# A minibinder against a TF-B3 domain-containing protein

The target was a TF-B3 domain-containing protein from Carpinus fangiana.

Target sequence: MAEPAPTLPVGIERDLRARGFTGLMFFAEKRLIQNDLSLKHDRLQIEVVTNIPYLTPQEQATLDCGEGIQVTLMNSQVFDWNLTLRRNLRGGASSYVLTNNWYNVAMNQIAPGQTRLQVNQIVRLWSCRIPGDAVFYVFVEALIESRSRERGRRR

Starting binder: NADRERFRRQFGEGLDLDGQIQAVENRRIELYDKIYIGENTDQEFDEFRRLYKYFQFLKAEQAARQ

Nothing here was measured; the structures and binding outcomes were all predictions.

## The end of helix 2 and the face of helix 3

The first candidate carried Tyr36Leu, and all told it was predicted to bind far more weakly than its parent, the starting design. Near the end of binder helix 2, Tyr36 had rested against target Pro9 and made a main-chain hydrogen bond with target Val10. The variant could not be placed reliably, so what the smaller leucine did there remained unclear.

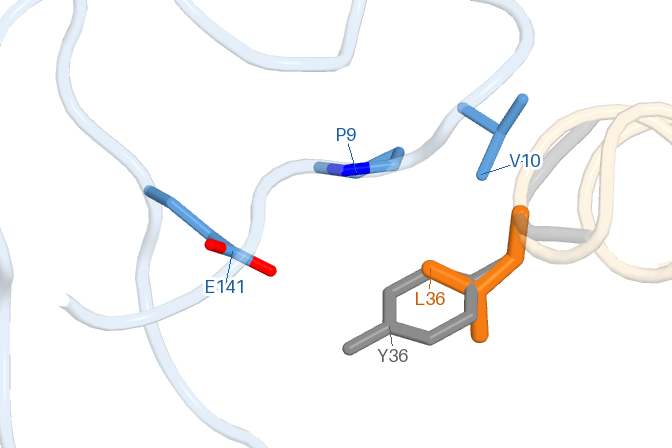
Tyr36Leu overlaid on the parent's pose, with the old side chain gray, the new one orange, and target Pro9, Val10 and Glu141 blue. Throughout, dashed lines are the polar contacts of just the one model drawn; the description keeps to bonds found in a majority of the models.

By the model's reckoning, Ile35Met gave a weaker binder than the parent. Ile35 had packed against target Gly11 and Ile12, its backbone hydrogen-bonded to that of Gly11. No convincing binding mode emerged for methionine; perhaps a long, flexible side chain supported this close backbone approach less well than a compact, branched one.

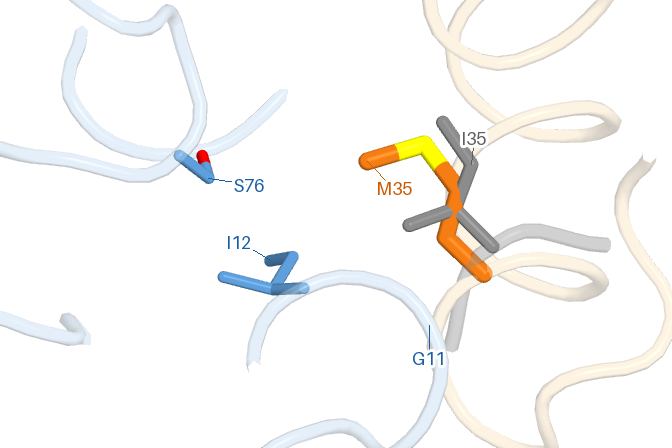
Ile35Met beside target Gly11, Ile12 and Ser76.

Carrying Arg49Tyr, on helix 3, the binder was expected to be weaker than the parent. Arg49 had sat near the like charge of target Arg19, so a neutral residue might have relieved some repulsion. The modelled complex was too uncertain to show why it did worse.

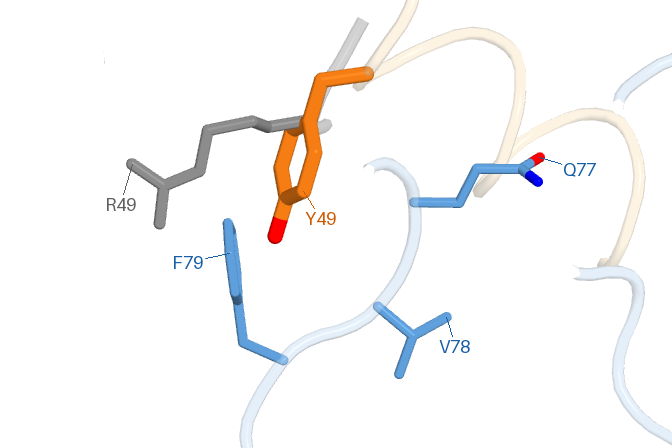
Arg49Tyr with target Gln77, Val78 and Phe79.

## The middle of helix 2

Ile29Phe against the parent was roughly a tie in predicted binding. Ile29 had touched target Pro112 and Gly113, while phenylalanine kept only the proline; elsewhere, binder Arg49 gained contact with target Phe79. The larger hydrophobic group brought no evident net benefit, and isoleucine stayed.

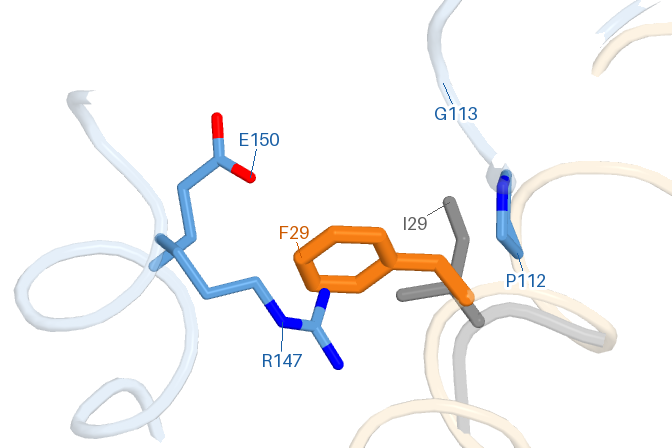
Ile29Phe with target Pro112, Gly113, Arg147 and Glu150.

With Asp33Gln, computed binding came out stronger than for the parent. Neither aspartate nor glutamine made a persistent contact with the target, so the contacts did not explain the gain. Glutamine removed a negative charge and generally suits a helix better, either of which may have helped. This candidate became the parent.

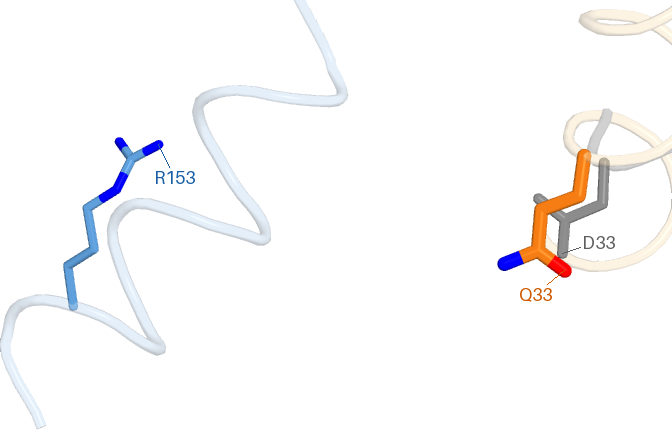
Asp33Gln shown with target Arg153.

## Contacts across helices 2 and 3

For this binder, Arg49His hindered predicted binding. In the new parent, Arg49 formed a salt bridge with target Asp15 and lay against target Phe79, though still near Arg19. Histidine instead hydrogen-bonded to target Asp15 and Arg19, and the binder shifted. Its Tyr32 gained contacts with target Ile110 and Ala142, and its Tyr36 with target Glu141. However, binder Glu25 and Arg28 lost their hydrogen bonds to target Gln109, and Glu25 also let go of the target's Gly113 backbone. The losses apparently outweighed the gains.

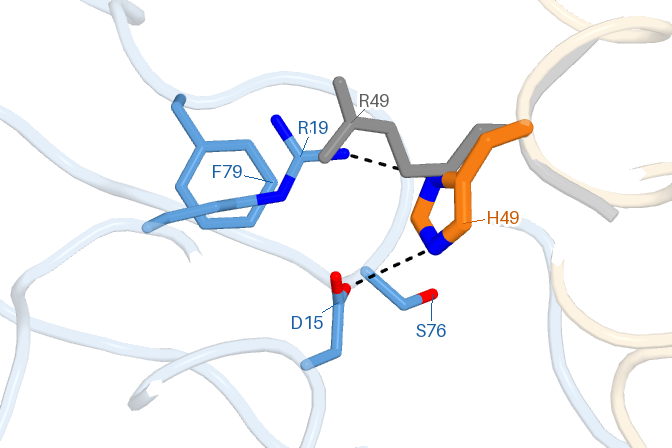
Arg49His among target Asp15, Arg19, Ser76 and Phe79.

All told, the Tyr32Leu variant was modelled as binding far more weakly. The ring of Tyr32, on helix 2, had spanned target Ser76, Pro112 and Ile144, whereas leucine met only Ile110. Binder Glu25 and Arg28 again lost target Gln109, and binder Phe48 lost target Pro112, suggesting that the broad ring helped seat both helices.

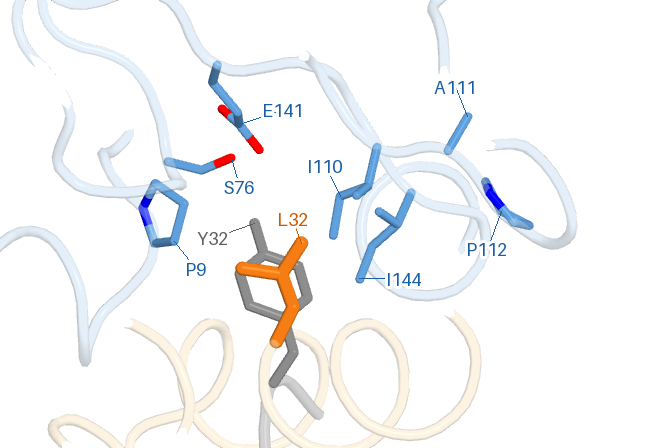
Tyr32Leu with target residues including Ser76, Ile110, Pro112 and Ile144.

Arg49Tyr, now alongside Gln33, was by the model's reckoning a weaker binder than the parent. Tyrosine preserved the packing against target Phe79 and removed the like-charge pairing with target Arg19, but gave up the salt bridge to target Asp15, which may have been worth more.

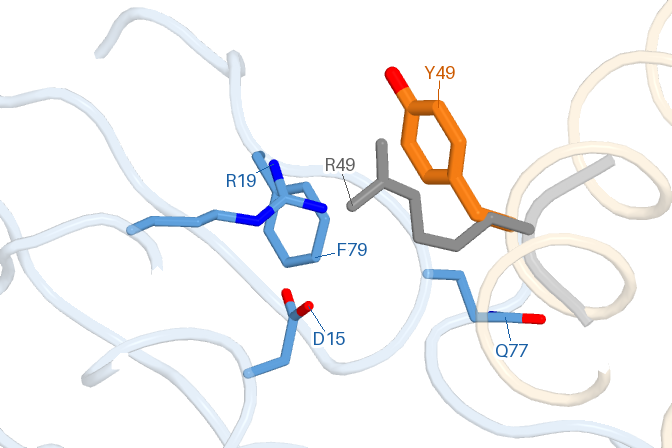
Arg49Tyr with target Asp15, Arg19, Gln77 and Phe79.

Carrying Tyr36Leu on the Gln33 background, the binder was predicted to be stronger, and it became the parent. Leucine retained the contact with target Pro9 and the main-chain bond to Val10, and added hydrophobic packing against target Ile144, a plausible source of the gain. Only Asp33Gln distinguished this candidate from the very first, so the mutation's value depended on its background, for reasons the contacts did not reveal.

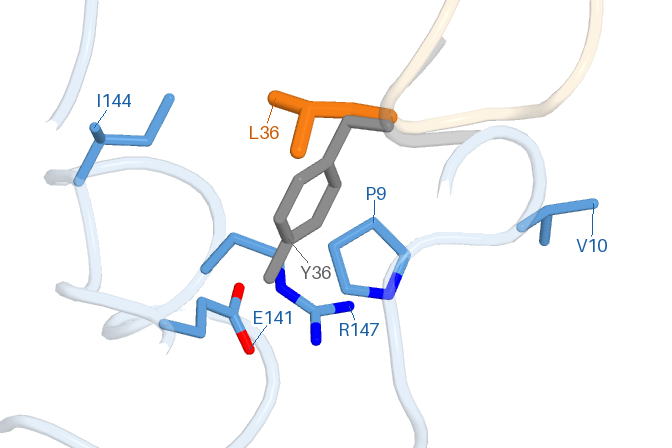
Tyr36Leu with target Pro9, Val10, Glu141, Ile144 and Arg147.

When Arg49His was set against this parent, the predicted advantage lay heavily with the parent. Here Arg49 leaned on target Phe79, near Arg19, without the salt bridge. Histidine traded that for contact with target Gln77 and a hydrogen bond to the target's Ser76 backbone. The salt bridge alone therefore could not account for the preference for arginine; its reach and flexibility may also have mattered.

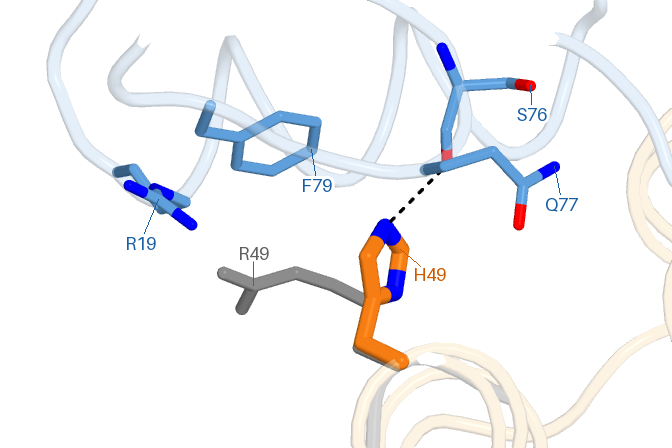
Arg49His with target Arg19, Ser76, Gln77 and Phe79.

## Around target Val10 to Asp15

With Ile37Leu, modelled binding came out about equal to the parent's. At the tip of helix 2, either isomer only grazed target Val10, probably leaving little for a change in branching to affect. Isoleucine was retained.

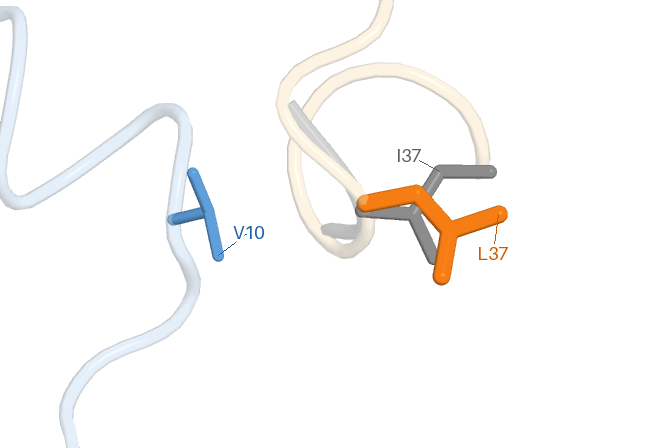
Ile37Leu next to target Val10.

For this binder, Ile35Tyr severely hindered predicted binding. Ile35 had still been tucked against target Gly11 and Ile12 with its main-chain hydrogen bond intact, and the variant had no dependable placement. Taken with the methionine result, this suggested a site with little tolerance for longer or bulkier side chains.

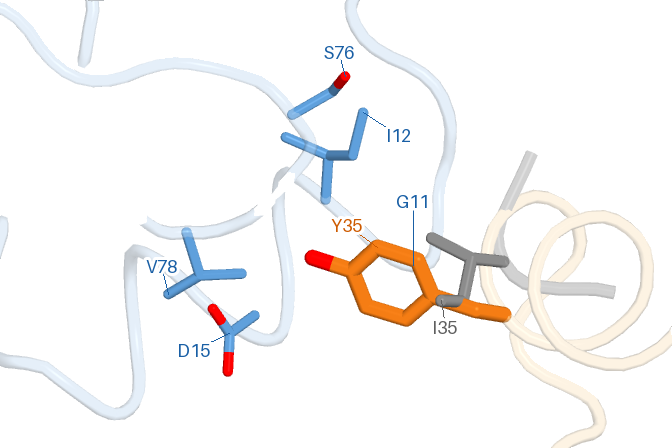
Ile35Tyr with target Gly11, Ile12, Asp15, Ser76 and Val78.

All told, the Phe45Tyr variant was computed to bind more strongly. On helix 3, Phe45 had contacted target Gly11, Ile12 and Asp15. Tyrosine kept Ile12 and Asp15, exchanged Gly11 for target Ser76, and hydrogen-bonded to the Ser76 backbone. Adding a polar anchor while keeping the ring seemed to more than compensate for binder Ile35 losing touch with target Ile12. This candidate became the parent.

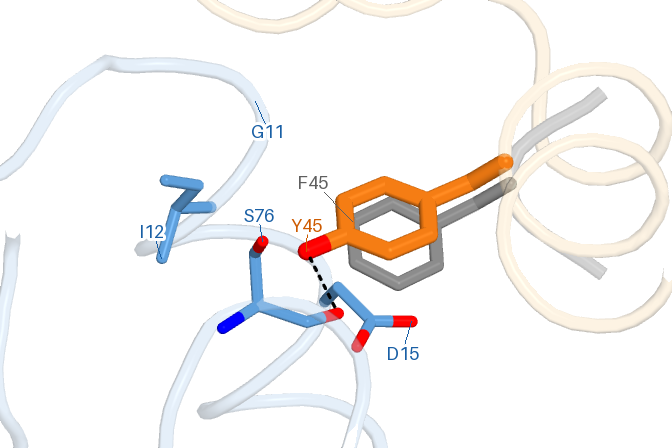
Phe45Tyr with target Gly11, Ile12, Asp15 and Ser76.

## Helix 2 against the target loops

By the model's reckoning, Arg28Tyr made a far weaker binder than the parent. Arg28 had hydrogen-bonded to target Gln77. A rigid ring may have been unable to reproduce that long polar reach, although the variant's position was too uncertain to confirm it.

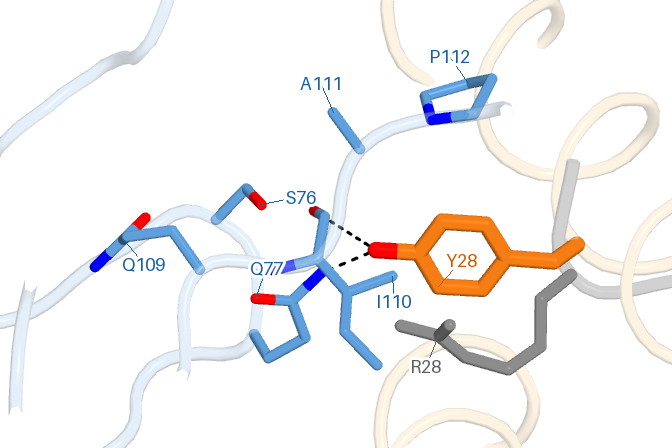
Arg28Tyr with target residues including Ser76, Gln77, Gln109 and Pro112.

Carrying Ile29Phe on this background, the binder was expected to be far weaker than the parent. Ile29 had rested on target Gly113, whereas phenylalanine merely brushed Pro112. Binder Arg28 gained contacts with target Gln109 and Pro112, and binder Tyr32 with target Ala111. But Tyr32 and Leu36 both lost target Ile144, and binder Tyr52 lost its hydrogen bond to the target's Asn108 backbone. A ring tolerated in the starting design now appeared to disturb contacts that the starting design had never made.

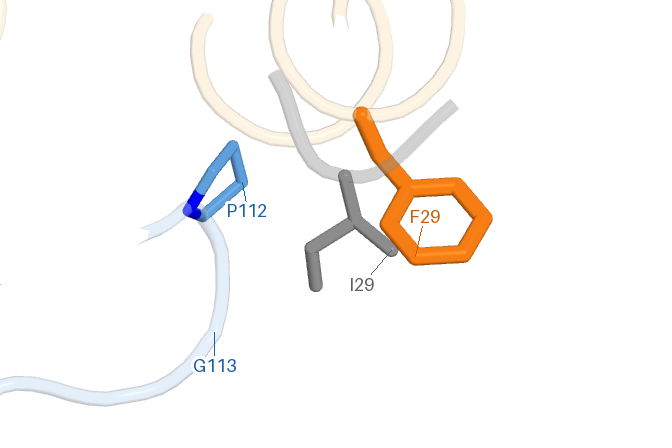
Ile29Phe beside target Pro112 and Gly113.

## The connecting loop and helix 3

Asn40Asp against the parent gave a large predicted advantage to the parent. In the loop between helices 2 and 3, Asn40 had hydrogen-bonded to target Arg14 through both backbone and side chain. Aspartate might have been expected to pair well with arginine, yet no trustworthy complex emerged, and the result went unexplained.

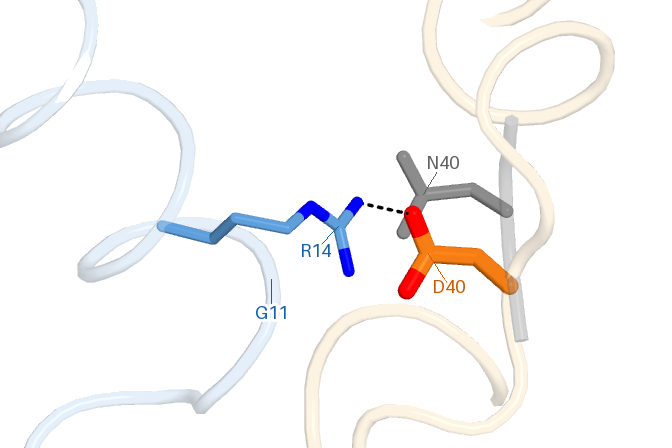
Asn40Asp with target Gly11 and Arg14.

With Phe48Ile, computed binding came out far weaker than for the parent. Phe48, on helix 3, had bridged target Gln77 and Pro112, which lay in separate loops. The variant's binding mode was unresolved, but the shorter, branched isoleucine plausibly could not cover the same surface.

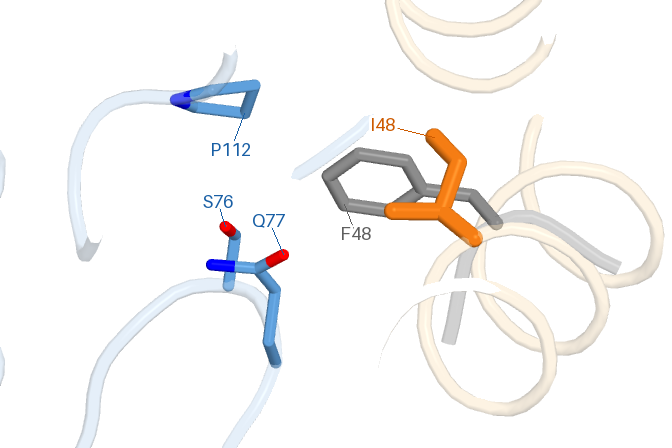
Phe48Ile overlaid on the parent's pose, with target Ser76, Gln77 and Pro112.

## The interface as a whole

The best design carried Asp33Gln, Tyr36Leu and Phe45Tyr. It was predicted to bind far better than the starting design, with a confidently modelled interface.

Final binder: NADRERFRRQFGEGLDLDGQIQAVENRRIELYQKILIGENTDQEYDEFRRLYKYFQFLKAEQAARQ

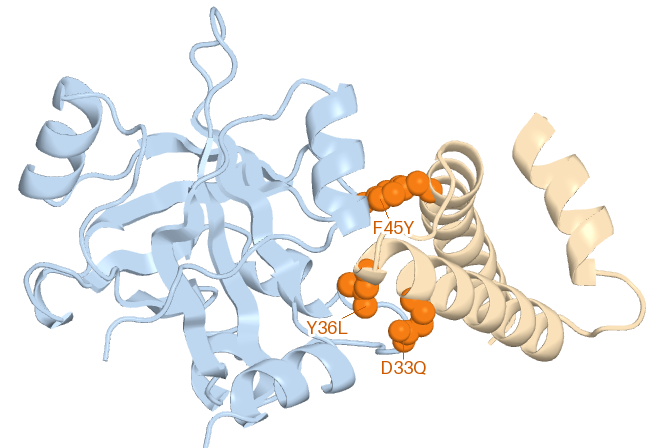
The final complex, with the target pale blue, the binder pale orange and the side chains that differ from the start as orange spheres.

The predictions favored an aromatic center on the binder: Tyr32 against target Ile12, Pro112 and Ile144, Phe48 across target Gln77 and Pro112, and Tyr45 reaching the target's Ser76 backbone. Beside it they favored compact aliphatic residues, with Ile29 on target Gly113, and Ile35 and Leu36 where the binder's backbone paired with target Gly11 and Val10. Leucine at 36 was preferred only once glutamine had replaced aspartate at 33.

Among the polar positions, they favored binder Arg28 for target Gln77, neutral Asn40 for target Arg14, and Arg49, which in the final model paired with target Asp15 and lay along Gln77 and Phe79 despite the nearby Arg19. Binder Glu25, Gly38, Tyr52 and Phe55 also made contacts but were never varied.

They disfavored trading the rings at binder positions 32 and 48 for smaller aliphatic groups, putting rings at 28, 29, 35 or 49, lengthening 35 to methionine, and placing a negative charge at 40. Those preferences were safest for the parent in which they were computed, since the same mutation could fare quite differently after a change elsewhere.